The target is a CoA-binding protein from a Crocinitomicaceae bacterium: MNLAKKNTVLVLGASPNFNRYSYRAVTELNQQNYDVTAVGRRNGDINGIKIHQTIPTAQYDIITVYLNVQNQRLYEQKLIQLKPKRIILNPGAENPSFEKLAHKNGIEVIVACSLVMLSLRNFELKL

The starting binder is a nanobody: QVQLQESGGGLVQAGGSLRLSCAASGTISLIDSVGWYRQAPGKERELVAGILSSGGTHYADSVKSRFTISRDNAKNTVYLQMNSLKPEDTAVYYCAAILIFREEPSYWGQGTQVTVSS

Modelled complex:
């Protein structure tokens, strides 16, 4: 049996607040054995995964975004520079102008709920 | 609809232990997480511990290492084991359910009193 390639996932807009979708996403990604990096405005940790306040230099296969459009502005150029295979804009993070920009740069952008994709085991579908 | 029933509260001396239970019934398939909250007189309700359906746990700093949250799926019951209790832990303890489509508790139990005497 061939070992599957481990995907690296950046959760942008992570929150240390247990109630938030991004907290749940970091937890579920970790439990499904993804290599998870969490980035958000507040310091903290999510079950041992540190929340960074700036995006660490690394290659990310998937970036899932939990930021509204206004807060996404700070990251749009960096996200293009990182050139992930896929960016997921979760509900409330829809950003048509960024979607166009990312597509022009060869980056797949989808608008979807990451928690639903993780529950259905199709988070990496056609990646 | 979800119903939550707490039990296990009571009076205990400082340094003692209690185990709270939160039994869930109704449309429990929609529950994403259960949290234990507490409210002392004159204070705001605060999250003490939580457990996700995926198994991830969370603890407030004030209770880390002393409290343990766990789940028995066969009984649809979430437990809060409270050890090394302090007078500062005196409060009404509530369990709350957060649905998969919400970022705030949708259902609350009636609460159970925990009193820690010195």
């Amino acid at each position: 049996m061939n070992l599957a390639k481990k995907n690296t996932v950046l959760v942008l807009g992570a929150s240390p607040n247990f109630n938030r979708y991004s907290y749940r996403a970091v937890t579920e990604l970790n439990q499904q054995n993804y290599d998870v990096t969490a980035v958000g405005r507040r310091n903290g940790d999510i079950n041992g995964i540190k929340i960074h306040q700036t995006i660490p230099t690394a290659q990310y296969d998937i970036i899932t975004v939990y930021l509204n459009v206004q807060n996404q502005r700070l990251y749009e150029q960096k996200l293009i520079q990182l050139k992930p295979k896929r960016i997921i804009l979760n509900p409330g993070a829809e950003n048509p102008s960024f979607e166009k920009l990312a597509h022009k740069n060869g980056i797949e952008v989808i608008v979807a709920c990451s928690l639903v994709m993780l529950s259905l085991r199709n988070f990496e579908l056609k990646l | 609809q979800v119903q939550l029933q707490e039990s296990g509260g009571g009076l205990v001396q400082a340094g003692g232990s209690l185990r709270l239970s939160c039994a869930a019934s109704g449309t429990i398939s929609l529950i994403d997480s259960v949290g234990w909250y507490r409210q002392a007189p004159g204070k705001e309700r605060e999250l003490v511990a939580g457990i996700l359906s995926s198994g991830g746990t969370h603890y407030a700093d004030s209770v880390k290492s002393r409290f343990t949250i766990s789940r028995d799926n066969a009984k649809n019951t979430v437990y809060l084991q409270m050890n090394s209790l302090k007078p500062e832990d005196t409060a009404v303890y509530y369990c709350a359910a957060i649905l998969i489509f919400r970022e705030e508790p949708s259902y609350w139990g009636q609460g159970t009193q925990v009193t820690v005497s010195s």

The site on the target combines a loop (Pro16, Phe18, Asn19, Arg20), a helical stretch (Tyr21, Tyr23, Arg24, Thr27, Glu28, Gln31) and the loop residues Asp45 and Asn47. Numbering runs sequentially along each chain, not by an antibody scheme. All structures and outcomes here are computed, and none is experimentally confirmed. Each mutant is compared with the baseline, the best design so far.

S33Q, in the binder's CDR1, is strongly disfavored by the calculation. Ser33 rests against target Phe18, and with glutamine there the nanobody cannot be placed reliably. There may be too little room beside the ring for a longer side chain.

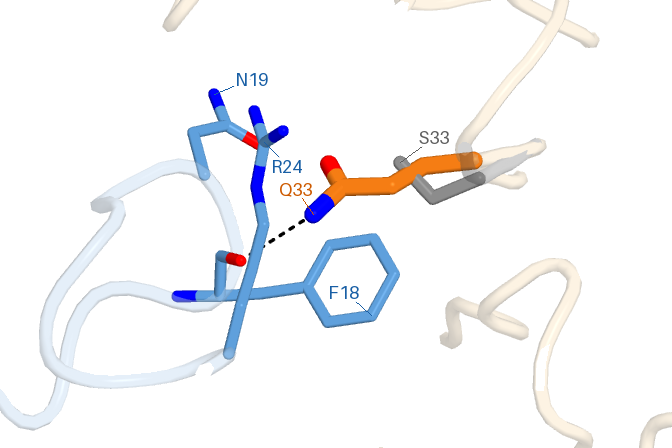
S33Q beside target Phe18, Asn19 and Arg24, with the old side chain gray, the new one orange and target residues blue. Dashes in these pictures mark polar contacts in a single prediction; the description keeps to bonds found in a majority of the models.

With G56L/T57L in CDR2, the modelled interface deteriorates sharply. Gly56 grazes target Thr27, Gln31 and Asn47, while Thr57 makes backbone hydrogen bonds to target Tyr23 and Asn47. The leucines leave no dependable complex to inspect. Crowding is plausible, but either swap could be responsible.

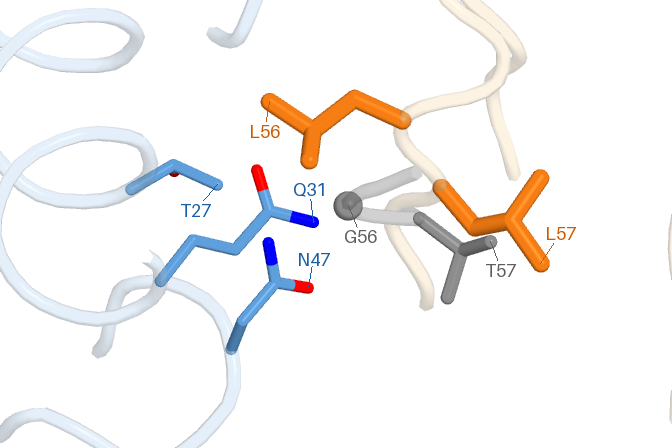
G56L/T57L with target Thr27, Gln31 and Asn47.

I98Q, in CDR3, leaves computed binding about the same. Isoleucine lies against target Phe18 and Asn19. Glutamine gives up Phe18 but stays against Asn19 and hydrogen-bonds to its backbone, while binder Ser54 gains a bond to target Glu28. The gains and loss seem to cancel, and the swap is not kept.

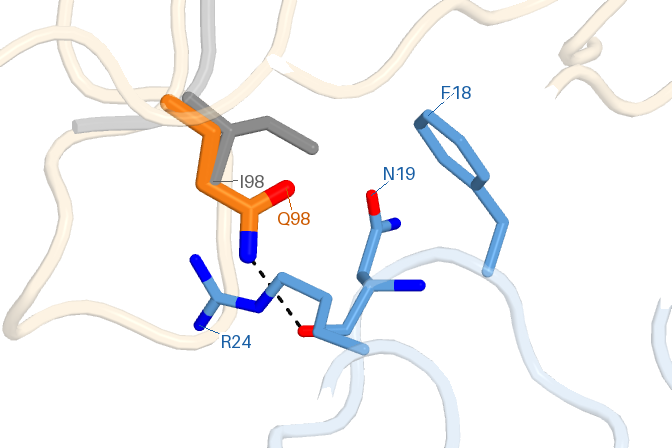
I98Q with target Phe18, Asn19 and Arg24.

The CDR2 pair L52D/S54E is computed to be highly unfavorable. Leu52 nestles among target Phe18, Tyr23, Arg24 and Thr27, and Ser54 skims target Thr27, Glu28 and Gln31. The mutant has no well-defined binding mode. Aspartate may be costly to bury among aromatic rings, and glutamate may repel Glu28.

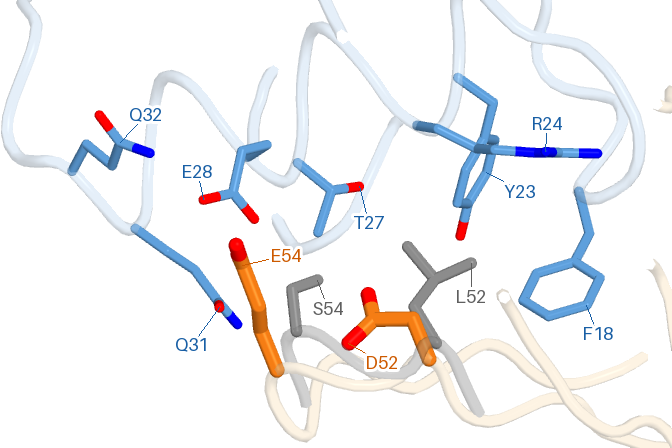
L52D/S54E laid onto the baseline pose, near target Phe18, Tyr23, Arg24, Thr27 and Glu28.

E103H, in CDR3, is expected to reduce affinity greatly. Glu103 lies along target Arg20 and Tyr21, forming a salt bridge with the arginine and a hydrogen bond to the tyrosine's backbone. With histidine, the binder's placement becomes uncertain, probably because a mostly neutral ring cannot replace the carboxylate.

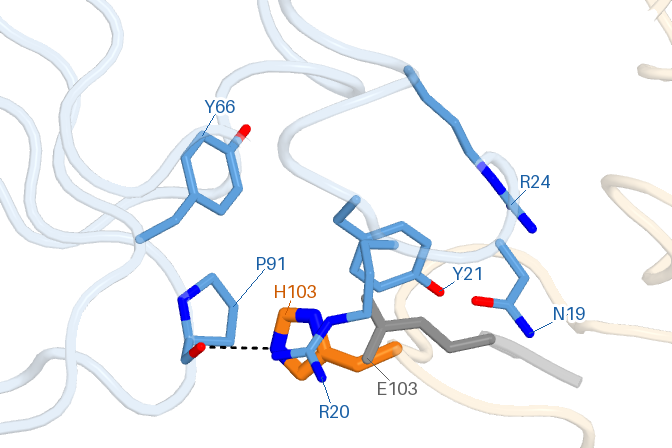
E103H with target Asn19, Arg20, Tyr21 and Arg24.

With H58K in CDR2, the modelled interface improves. His58 touches target Phe18 and Tyr23 and hydrogen-bonds to the latter. Lysine stays against both rings but bonds to the backbone of target Pro16 instead. Its flexible carbon chain probably preserves the packing while letting the amine reach a backbone carbonyl. This mutant becomes the baseline.

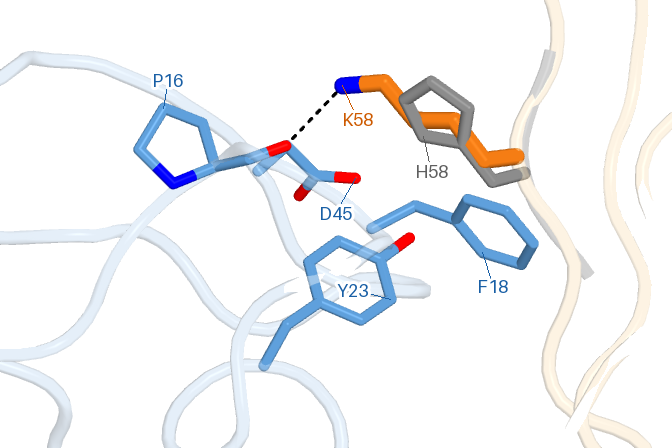
H58K with target Pro16, Phe18, Tyr23 and Asp45.

G56T/I100P, spanning CDR2 and CDR3, sends computed binding far down. Gly56 only brushes the target, whereas Ile100 makes a backbone hydrogen bond to target Arg24. No trustworthy arrangement emerges for the mutant. Proline could distort CDR3 or threonine could strain CDR2, and the pair cannot tell us which.

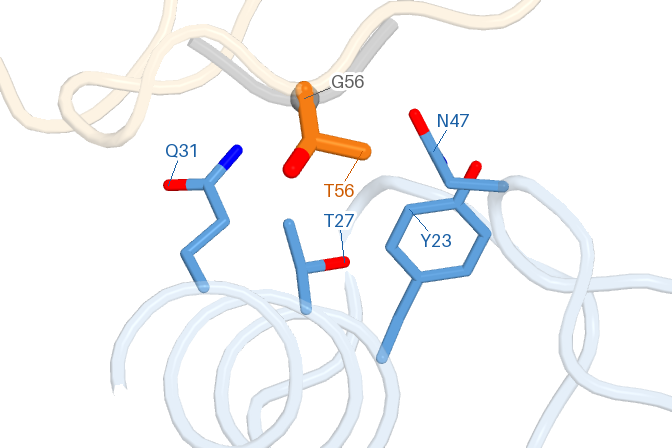
G56T laid onto the baseline pose, near target Tyr23, Thr27, Gln31 and Asn47.

G55T/E103V, in the same two loops, is heavily disfavored by the calculation. Gly55 sits at the fringe of the site by target Gln31, and Glu103 pairs with target Arg20. The mutant finds no clear docking position. Losing the salt bridge would fit the E103H result, though the threonine may contribute too.

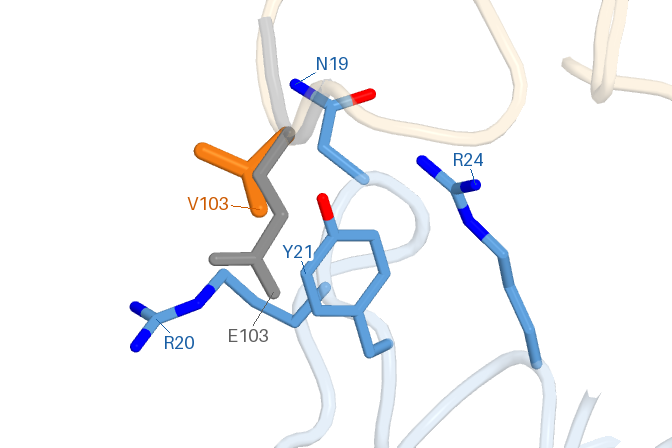
E103V laid onto the baseline pose, near target Asn19, Arg20, Tyr21 and Arg24.

R102K, in CDR3, is computed to be roughly neutral. Both residues make backbone hydrogen bonds to target Tyr21 and Arg24, so exchanging one long positive side chain for another apparently disturbs little. The baseline keeps its arginine.

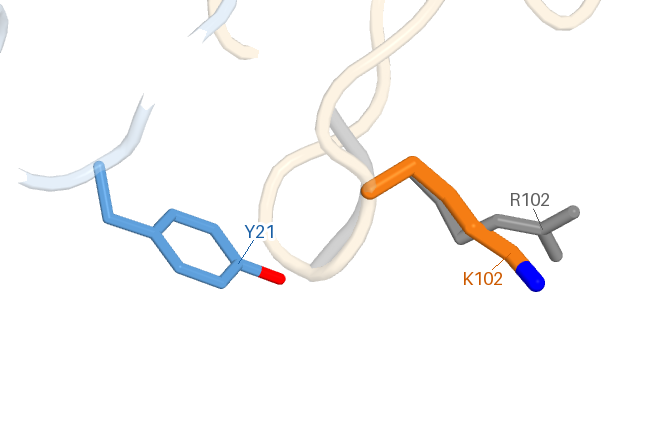
R102K with target Tyr21.

For L30I/I98K, the modelled interface deteriorates severely. Leu30 in CDR1 has no lasting contact with the target, while Ile98 in this baseline leans on target Phe18. The mutant's complex is too uncertain to read. A positive charge near that ring and target Arg24 is a reasonable suspect, but the CDR1 swap cannot be cleared.

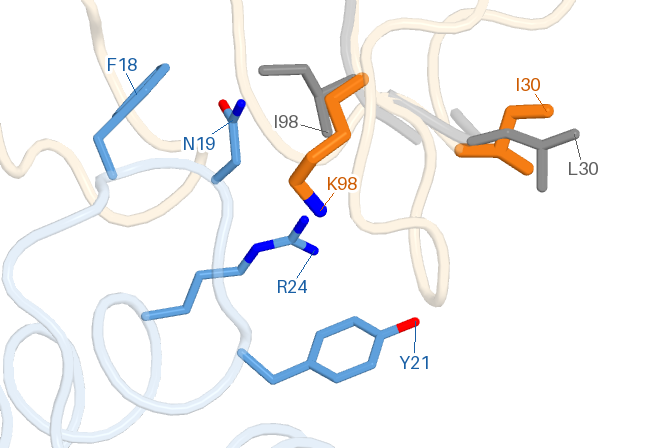
L30I/I98K laid onto the baseline pose, near target Phe18, Asn19, Tyr21 and Arg24.

The CDR3 pair I98T/R102K is expected to enhance affinity. Thr98 trades isoleucine's contact with target Phe18 for packing and a hydrogen bond with target Asn19. Binder Tyr37, in the framework, also recovers a bond to Asn19 that it had in the starting design, and Lys102 keeps the backbone bonds.

Since R102K alone changes little on the same baseline, the threonine probably supplies the gain. Glutamine here was neutral, albeit in the starting design, which suggests that a compact, well-placed hydroxyl matters more than polarity alone. Both swaps join H58K in the baseline.

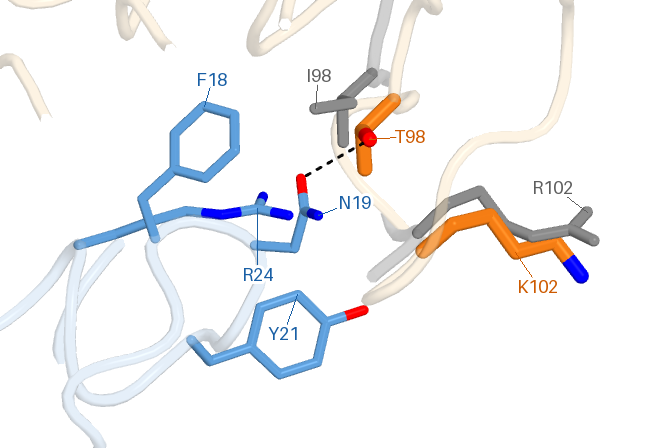
I98T/R102K with target Phe18, Asn19, Tyr21 and Arg24.

With G56I in CDR2, computed binding goes down steeply. Isoleucine presses against target Thr27 and Gln31, which glycine hardly reached. However, binder Leu52 loses touch with target Tyr23 and Thr27, and binder Ser54 loses its backbone bond to Gln31. The branched side chain seems to gain its contacts by displacing the rest of the loop.

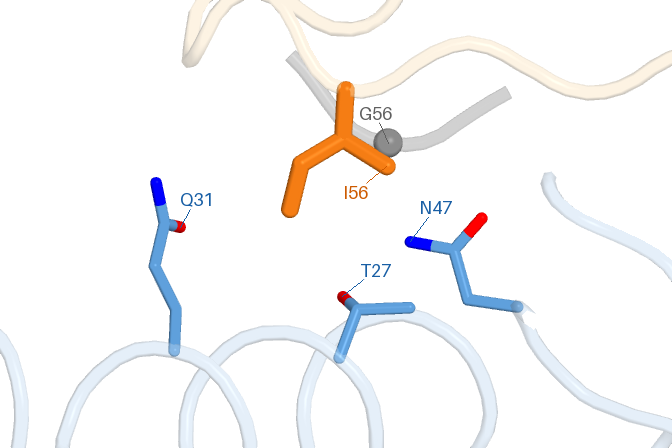
G56I with target Thr27, Gln31 and Asn47.

V34I, in CDR1, leaves the modelled interface essentially unchanged. Either residue makes only glancing contact with target Phe18, so the extra carbon appears to add nothing. Valine stays in the baseline.

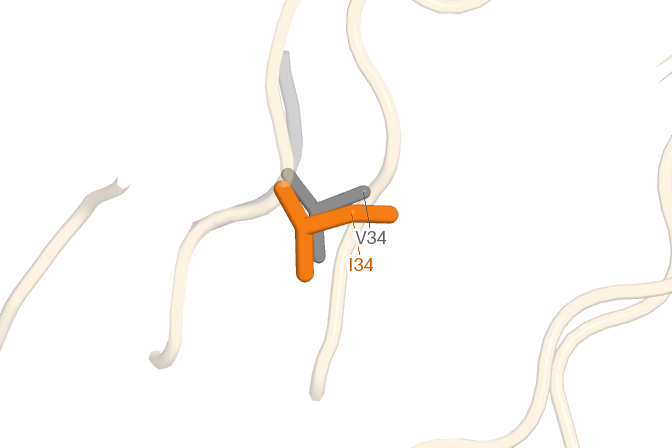
V34I, with no target residue close enough to be drawn.

K58H/T98I, which restores starting residues in CDR2 and CDR3, is computed to be very unfavorable. His58 bonds to target Tyr23 again in place of Pro16, and Ile98 touches target Asn19 without hydrogen-bonding to it. Elsewhere, binder Tyr37 loses its bond to Asn19, binder Leu52 parts from Tyr23, and binder Ser54 bonds to target Glu28 instead of Gln31. Lys102 is still present, which supports Lys58 and Thr98 as the source of the earlier gains.

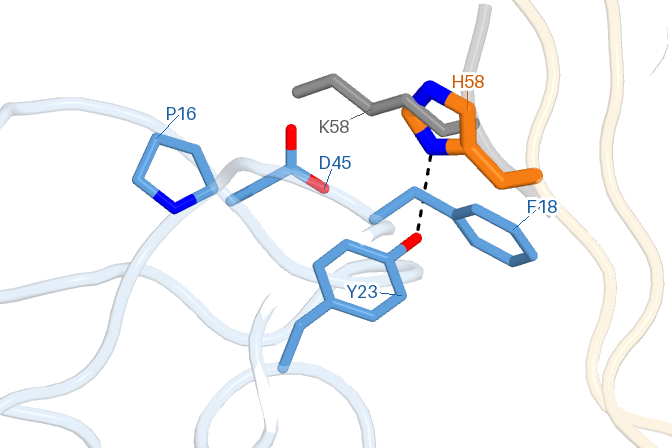
K58H with target Pro16, Phe18, Tyr23 and Asp45.

L52H/P105Y is expected to reduce affinity by a wide margin. Leu52 in CDR2 fills the patch by target Phe18 and Tyr23, while Pro105 in CDR3 just reaches target Asn19. The prediction settles on no convincing complex. A polar ring may fit the leucine's space poorly, or removing the proline may loosen CDR3.

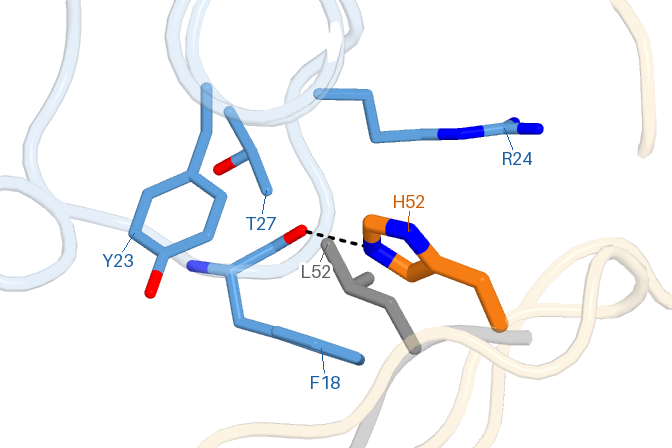
L52H with target Phe18, Tyr23, Arg24 and Thr27.

With G56P/F101A, across CDR2 and CDR3, computed binding holds about level. Pro56 settles against target Thr27 and Gln31, although binder Leu52 loses contact with target Arg24 and binder Thr57 loses its backbone bond to target Tyr23. Ala101 retains Phe101's backbone bond to target Tyr21, suggesting that the phenyl ring contributes little. Compact proline may suit position 56 better than isoleucine does, though the two swaps could also offset each other. Neither is kept.

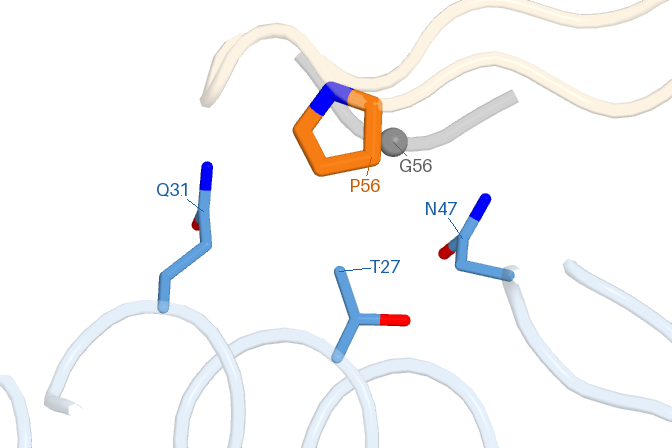
G56P with target Thr27, Gln31 and Asn47.

V34P/L52H, in CDR1 and CDR2, is strongly disfavored by the calculation. Val34 scarcely meets target Phe18, whereas Leu52 is in the middle of the interface, and the mutant's position is unresolved. Losing the leucine again fits a need for hydrophobic packing, but proline could also disrupt the binder's strand at position 34.

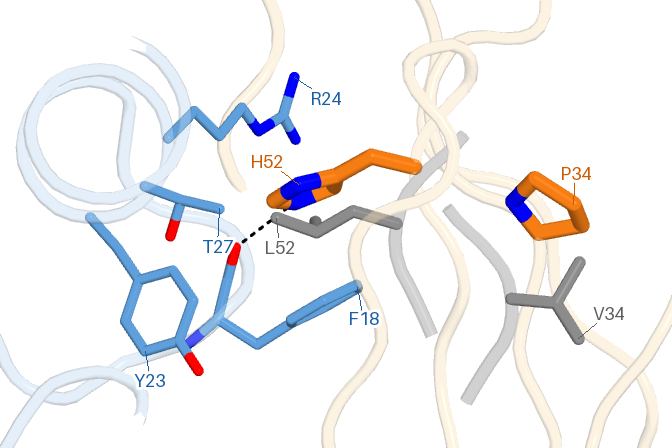
V34P/L52H with target Phe18, Tyr23, Arg24 and Thr27.

The best design overall is H58K/I98T/R102K. Its interface is predicted with confidence, and its computed binding is far above that of the starting nanobody.

Its sequence is: QVQLQESGGGLVQAGGSLRLSCAASGTISLIDSVGWYRQAPGKERELVAGILSSGGTKYADSVKSRFTISRDNAKNTVYLQMNSLKPEDTAVYYCAATLIFKEEPSYWGQGTQVTVSS

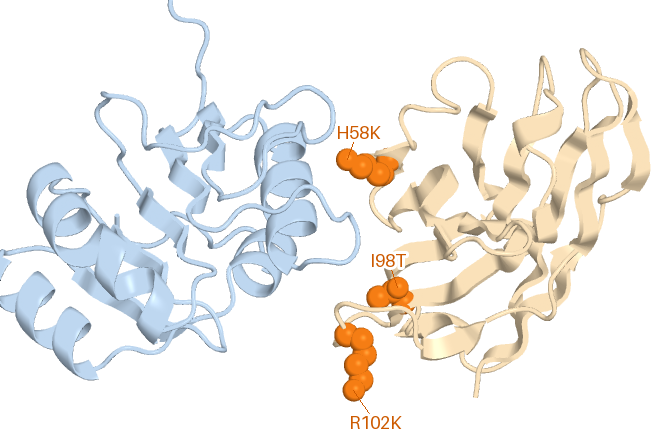
The whole final complex, with the target pale blue, the binder pale orange and the side chains changed by H58K/I98T/R102K as orange spheres.

For this target, the predictions favor a binder that covers the aromatic patch of Phe18 and Tyr23 and satisfies the polar groups around it. Binder Ser33, Leu47, Leu52 and Lys58 supply the cover, with Lys58 also reaching the backbone of target Pro16. A small hydroxyl-bearing residue is favored at binder position 98, where threonine joins Ser33 and Tyr37 in hydrogen-bonding to target Asn19. The binder's acidic Asp32 and Glu103 pair with target Arg24 and Arg20, respectively. Binder positions 100 to 102 hold target Tyr21 and Arg24 through backbone bonds, so loop shape probably matters more there than side chain identity.

On the binder, the calculations argue against a long side chain like glutamine at 33, a bulky branched one at 56, and loss of the acid at 103. Charged or polar replacements for Leu52, lysine at 98 and proline at 100 also look risky, although each appears only alongside another swap. An added contact is not enough on its own: the predictions favor new hydrogen bonds that leave the central packing and salt bridges in place.